# Fitting a nanobody to a Cronobacter RHS repeat protein

The target is an RHS repeat domain-containing protein from Cronobacter, and the sequence here may be just one domain of it. The site of interest spans a set of strands and their adjoining loops, with a mix of hydrophobic, polar and charged side chains.

Target sequence: RLTARETAEHRTEYRHSTLSLEIRRASRAEWRQALLEEREPAWDAVLVFTRNAAGELVSEENHGGKFEYEYDALGNLSSTLCPDGRELATLR

Starting nanobody: QVQLVESGGGLVRTGGSLRLSCAASGSISSLNDMKWYRQAPGLQREWIATINSNGRTLYASSVEGRFTGSRENEETVYLYLNNLEPEDTAVYYCEVIDILNVDFYWGQGTQVTVSS

In silico complex, binder last:
């Protein structure tokens, strides 16, 4: 299971739980400084995915808002709640 | 390493149109979602459009009917901004979610300014 990745400029951490995945990114400089100071890095990007027990994506969230998804009994997407509060039925 | 470059922003009058583009460089899977956000001065970033891997689109109510997204290929999407209003003035950002590789990327944004 991937837990971290580094590039020349950034470090990304992957925090897994039973039904969710949180992806956090910081500059390498900030990550190293936080490590030296024994504190949480100031993450510049965060994305959280949450799935249901069937493995279907039920939400995704970042700084621009949260999407929530519902599925019918066949596993087809039946509803999307958008970050602006609008709910869209996916019927055809 | 994947990098996103938004382009196509500029200054236009009310009622004008622009085409924004978002291009990913580097290795990104064909199973990806591309999303557009914008951030006006002093406001939080807001979602405005999603273009999924097979080209299907969703829009925020504030822009539906005026903005149209399209996908050129796995690495490039466009956002057509029509009937622009001063309230559409913002920096427009693209986000790519690579579903297969379980990662995401943001670009630096492109400025859109709509004058009255």
């Amino acid at each position: 299971r991937l837990t971290a990745r580094e590039t020349a400029e950034h470090r990304t951490e992957y925090r897994h739980s039973t039904l969710s995945l949180e992806i956090r990114r910081a500059s390498r400089a900030e990550w190293r400084q936080a490590l030296l100071e024994e504190r949480e890095p100031a993450w510049d990007a965060v994305l959280v995915f949450t799935r249901n027990a069937a493995g279907e994506l039920v939400s995704e969230e970042n700084h621009g808002g949260k999407f929530e998804y519902e599925y019918d009994a066949l596993g087809n997407l039946s509803s999307t709640l958008c970050p602006d509060g609008r709910e869209l039925a996916t019927l055809r | 390493q994947v990098q996103l470059v938004e382009s196509g922003g500029g200054l236009v009058r009310t009622g004008g149109s622009l085409r924004l583009s978002c291009a990913a460089s580097g290795s990104i899977s064909s199973l990806n979602d591309m999303k557009w956000y914008r951030q006006a001065p002093g406001l939080q970033r807001e979602w405005i459009a999603t273009i999924n891997s097979n080209g299907r689109t969703l829009y925020a109510s504030s822009v539906e009917g005026r903005f149209t997204g399209s996908r050129e290929n796995e690495e490039t999407v466009y956002l057509y901004l029509n009937n622009l209003e001063p309230e559409d003035t913002a920096v427009y950002y693209c986000e790519v979610i690579d579903i297969l590789n379980v990662d995401f990327y943001w670009g630096q944004g492109t400025q859109v300014t709509v004058s009255s």

Every structure and binding outcome here is a computer prediction, and none comes from an experiment. Residues are numbered sequentially along each chain, not by an antibody scheme. Replacements are always in the binder, and each mutant is built on and compared with the incumbent, the best design so far. The first incumbent is the starting nanobody, which has no reliable placement on the target.

## The binder's three CDR loops

Q: What happens with V to F at position 102 and D to L at position 103?

A: Predicted binding is essentially unchanged, and the incumbent stays. CDR3 gains hydrophobic bulk and loses a charge, but the nanobody still finds no clear placement.

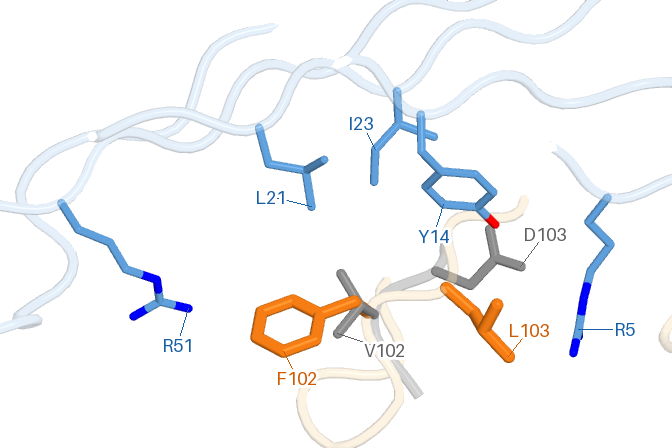
V to F at position 102 and D to L at position 103 near target Y14, I23 and R51, with old side chains gray, new ones orange and target residues blue. Only one of the repeated predictions is pictured each time, with dashes for its possible hydrogen bonds; the text counts only contacts that most of the models share.

Q: What about M to F at position 34 with L to G at position 58?

A: This mutant is a poorer predicted binder. CDR1 gains a ring and CDR2 loses a side chain, but without a dependable pose, contacts cannot explain the decline.

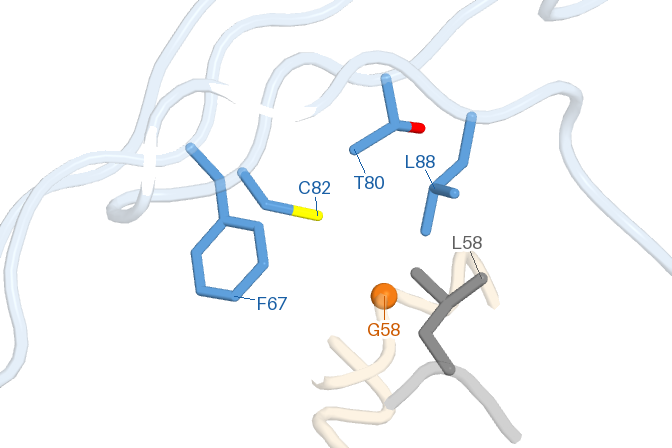
L to G at position 58, with target F67, C82 and L88.

Q: How does CDR3 take D to I at position 103 and F to I at position 104?

A: Predicted affinity falls. Branched aliphatic side chains replace an acid and a ring, and where they would meet the target remains uncertain.

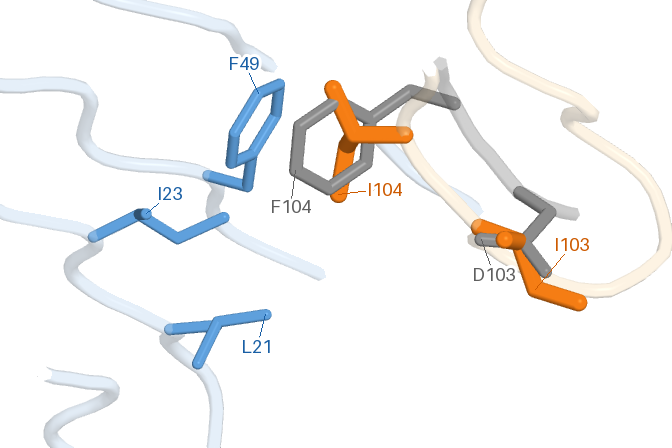
D to I at position 103 and F to I at position 104 near target L21, I23 and F49, with the old binder overlaid on the new pose.

Q: What follows from L to F at position 58 and D to H at position 103?

A: Predicted binding is reduced. Neither the CDR2 ring nor the CDR3 ring has an identifiable partner, since the complex is still poorly defined.

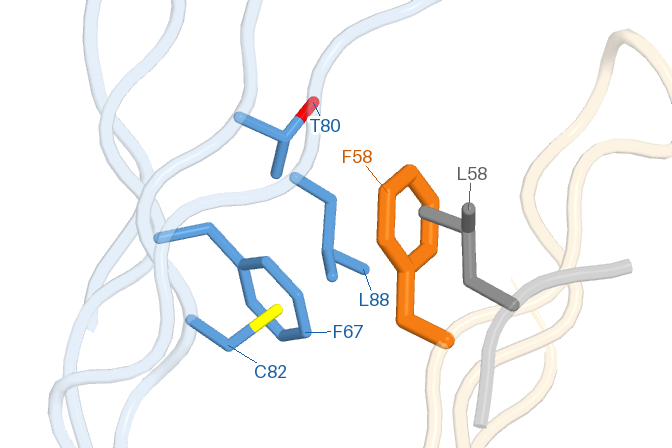
L to F at position 58, with target F67, T80 and L88.

Q: And L to F at position 58 by itself?

A: Predicted affinity holds about level, so the incumbent remains. The new ring does settle against target L88 and L91, without evident benefit. The comparison suggests that histidine at position 103 is the liability in the previous pair.

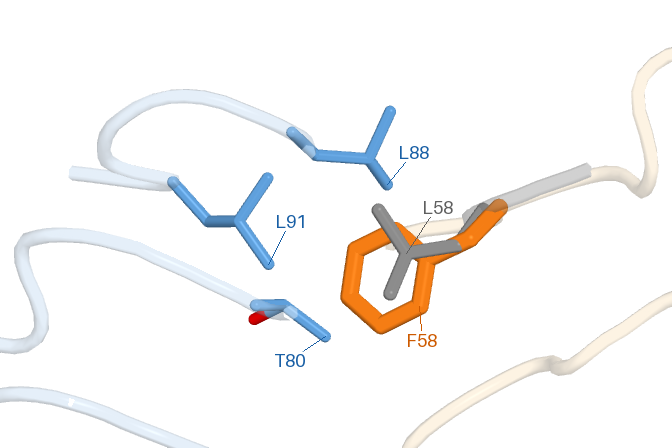
L to F at position 58, with target T80, L88 and L91.

Q: What comes of D to L at position 103 and Y to H at position 105?

A: The result is a poorer predicted binder. There are no trustworthy contacts to read, and the effects of these CDR3 replacements cannot be separated.

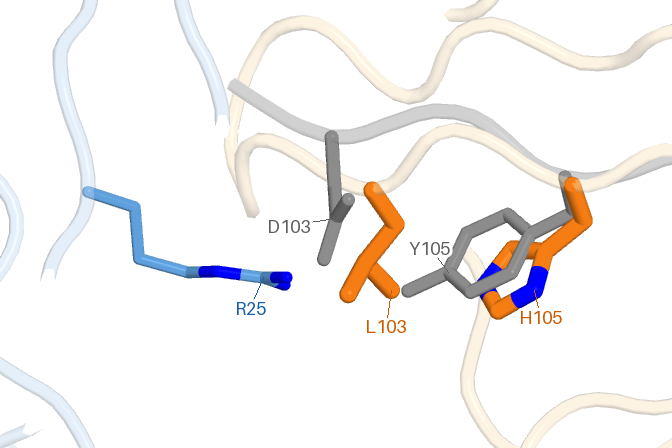
D to L at position 103 and Y to H at position 105 near target R25, with the old binder overlaid on the new pose.

Q: How about I to M at position 97 and D to S at position 103?

A: Predicted affinity falls, and the pose stays unresolved. No mutant that removes the binder's D103 has helped, although each also carries another replacement.

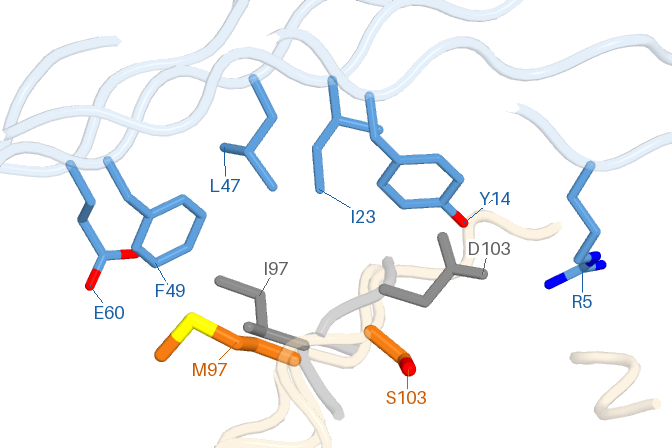
I to M at position 97 and D to S at position 103, with target R5, Y14, F49 and E60.

## CDR2, CDR3 and the target's strands

Q: What happens with Y to I at position 59 and F to V at position 104?

A: Predicted binding is greatly improved, and this mutant becomes the incumbent. A defined pose replaces the uncertain one. In CDR3, V104 nestles against target I23, L47 and F49, a hydrophobic patch suited to an aliphatic side chain, while its backbone hydrogen-bonds to target R5. In CDR2, the backbone of I59 bonds to target R86. The credit belongs to the pair.

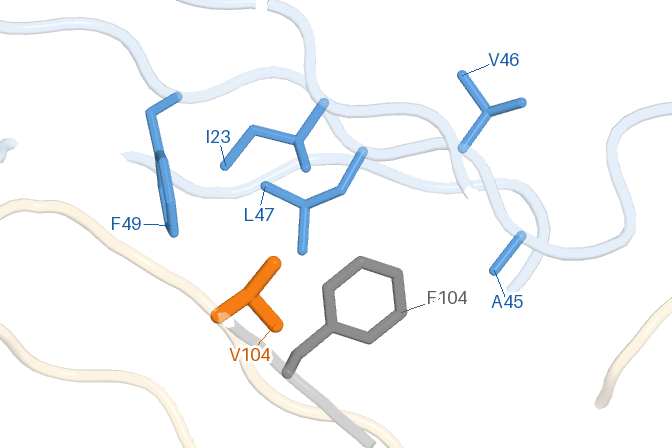
F to V at position 104, with target I23, L47 and F49.

Q: What about L to G at position 58 with V to F at position 104?

A: Predicted affinity falls steeply. The binder's L58 rests on target C82, R86 and L88, whereas glycine only grazes the latter two. F104 reaches the same patch as valine but lacks the backbone bond to target R5, and neighbouring D103 loses target Y14. The larger ring may displace CDR3, though the glycine could also contribute.

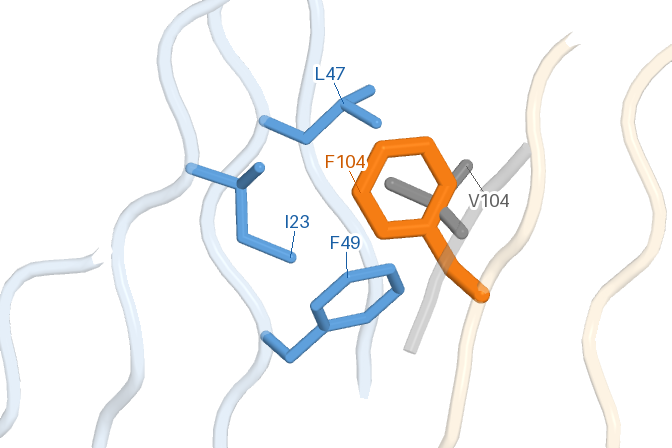
V to F at position 104, with target I23, L47 and F49.

Q: What does I to V at position 97 do?

A: It gives a better predicted binder, the new incumbent. Isoleucine at this CDR3 position touches target F49 and Y69, while valine keeps only F49. Elsewhere, binder D33 trades a hydrogen bond to target T80 for a salt bridge with target R92, and binder R45 meets target H63 and G64. Removing one carbon plausibly lets the surfaces settle more comfortably.

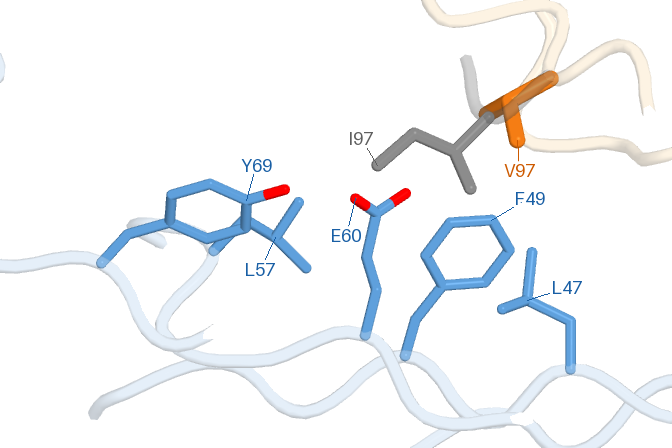
I to V at position 97, with target F49, E60 and Y69.

Q: How does M to F at position 34 fare alongside L to A at position 58?

A: Predicted affinity rises, and both replacements are carried forward. Position 34 has no consistent target partner before or after. At position 58, alanine keeps target L88 and exchanges target L91 for R86. Binder D33 and K35 regain hydrogen bonds to target T80 and Y69, and binder L31 meets target L77, while the recent contacts with target R92, H63 and G64 disappear. A methyl group may offer a compact fit that glycine cannot, but an internal effect of F34 is also possible.

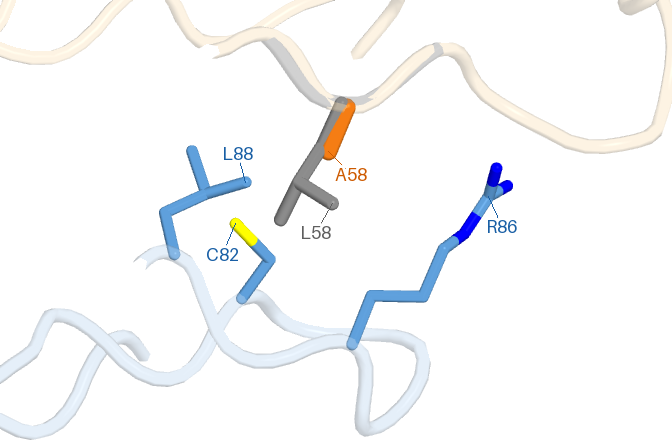
L to A at position 58 near target C82, R86 and L88, with the old binder overlaid on the new pose.

## CDR1 and the surrounding contacts

Q: What follows from L to R at position 31 and V to I at position 104?

A: This is a far poorer predicted binder. In CDR1, leucine's packing on target L77 gives way to an arginine that merely brushes target N76. I104 retains valine's partners, but binder R56 loses its hold on target A89. Trading a hydrophobic contact for a charge may be costly, as may extra bulk at position 104.

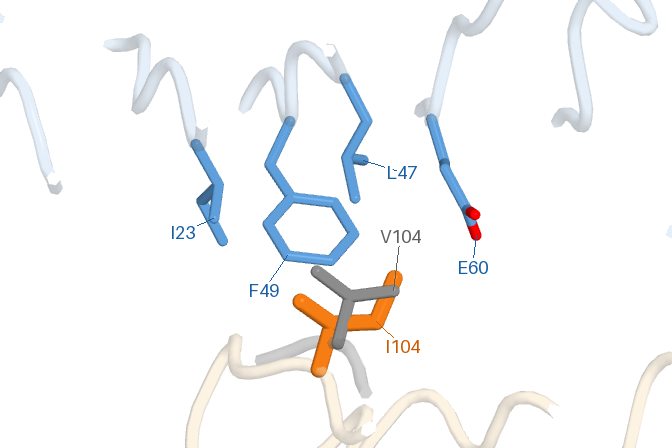
V to I at position 104, with target I23, L47 and F49.

Q: What about D to L at position 33 and V to I at position 97?

A: Predicted binding is sharply reduced. Leucine lies against target Y69 but cannot supply aspartate's hydrogen bond to target T80. I97 touches target E60 as well as F49, and reverses a replacement that helps on its own. Both changes probably cost something.

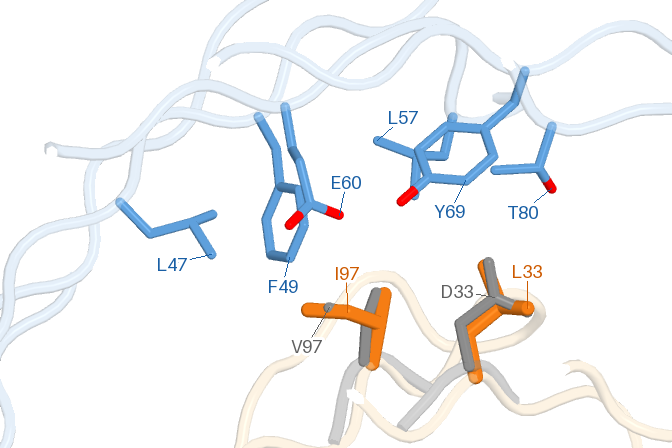
D to L at position 33 and V to I at position 97, with target F49, E60, Y69 and T80.

Q: How does the binder take D to E at position 33 and R to H at position 56?

A: Predicted binding is about the same, and the incumbent stands. Glutamate preserves the bond to target T80 and adds packing there. In CDR2, histidine loses arginine's bond to the backbone of target A89, while binder S61 gains hydrogen bonding to target D84. These shifts may offset one another.

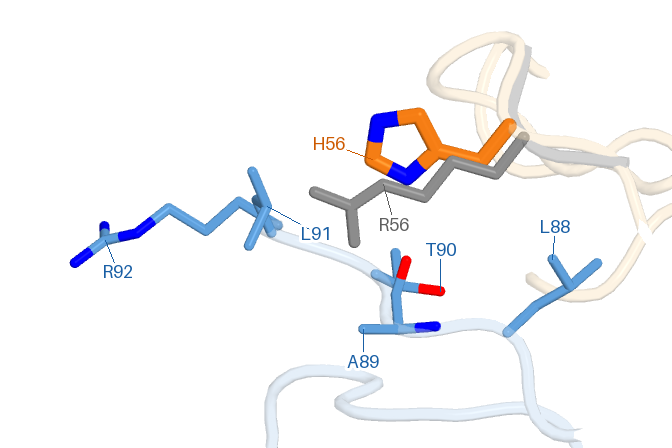
R to H at position 56, with target L88, A89 and L91.

Q: What comes of L to V at position 31 and D to Q at position 33?

A: Predicted affinity hardly moves, and neither replacement is kept. Valine still reaches target L77, and glutamine still bonds to target T80. This suggests that hydrogen bonding matters more than negative charge at position 33.

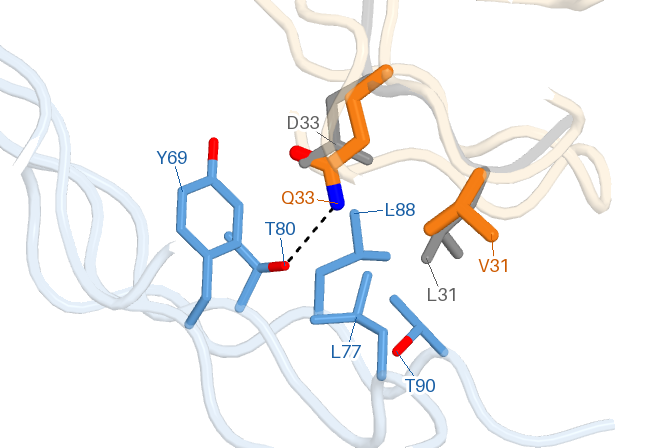
L to V at position 31 and D to Q at position 33, with target L77 and T80.

## Around target L57 and L77

Q: What happens with D to E at position 33 and I to V at position 99?

A: Predicted binding is effectively unchanged, leaving the incumbent in place. The bond to target T80 again survives. In CDR3, I99 spans target L57, Y69 and L77, whereas valine reaches only Y69, a loss that appears tolerable in this pairing.

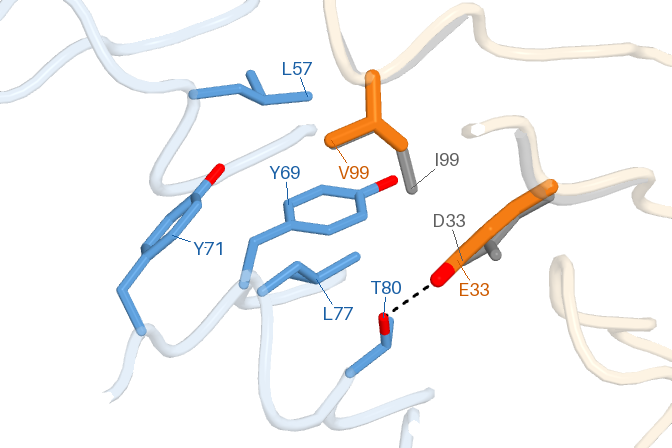
D to E at position 33 and I to V at position 99, with target L57, Y69, L77 and T80.

Q: How about R to M at position 56 and V to W at position 102?

A: Predicted affinity falls a long way. Methionine cannot reproduce arginine's bond to the backbone of target A89. Tryptophan meets target F49, R51 and L57 just as valine does, yet binder L31, D33 and K35 lose their contacts with target L77, T80 and Y69. Because histidine at position 56 also forfeits the A89 bond without such a decline, the bulky tryptophan is the likelier cause, though it is not tested alone.

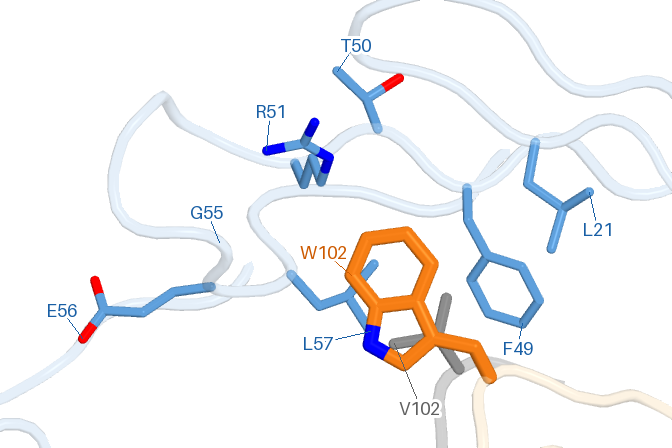
V to W at position 102, with target F49, R51 and L57.

Q: What does L to G at position 31 do?

A: Predicted binding is reduced. Glycine has no side chain to lay against target L77, and binder I99 loses that residue too. Hydrophobic cover over L77, which either leucine or valine at position 31 provides, therefore seems useful.

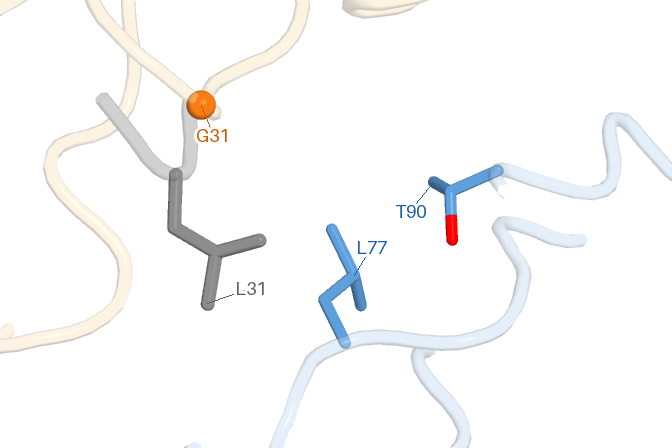
L to G at position 31, with target L77 and T90.

## The whole interface

The best design overall carries M to F at position 34, L to A at position 58, Y to I at position 59, I to V at position 97 and F to V at position 104. It is a far better predicted binder than the start, with a confidently modelled interface.

Final nanobody: QVQLVESGGGLVRTGGSLRLSCAASGSISSLNDFKWYRQAPGLQREWIATINSNGRTAIASSVEGRFTGSRENEETVYLYLNNLEPEDTAVYYCEVVDILNVDVYWGQGTQVTVSS

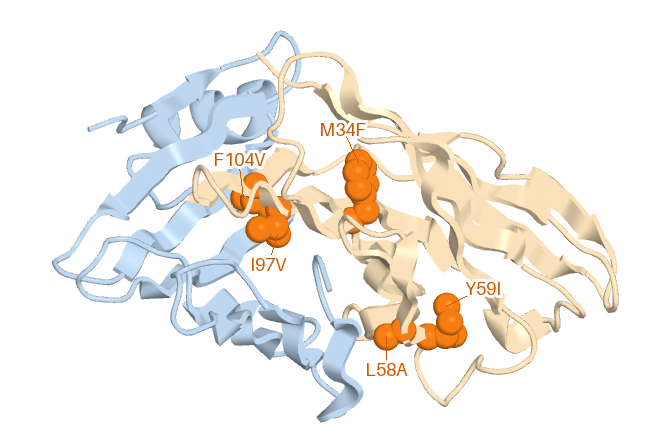
The final complex, with the target pale blue, the binder pale orange and side chains that differ from the start as orange spheres.

In CDR3, the predictions favor compact hydrophobic side chains: valine at position 104 against target I23, L47 and F49, and valines at positions 97 and 102 beside that same F49. They also favor retaining binder D103, which forms a salt bridge with target R5 and a hydrogen bond to target Y14.

In CDR1, they favor leucine or valine at position 31 for target L77, and a hydrogen-bonding side chain at position 33 for target T80. In CDR2, the preferred combination places A58 against target R86 and L88, with I59 alongside and F34 accompanying them in CDR1. Binder K35 pairs with target E60, and framework W47 and W106 pack broadly on the target, though no mutant tests these three.

The predictions argue against glycine at positions 31 and 58, arginine at 31, leucine at 33, and added bulk at 97, 102 or 104 in the settled interface. Most of those warnings come from paired replacements, so the firmest are to keep a side chain at position 31 and to prefer valine to isoleucine at position 97.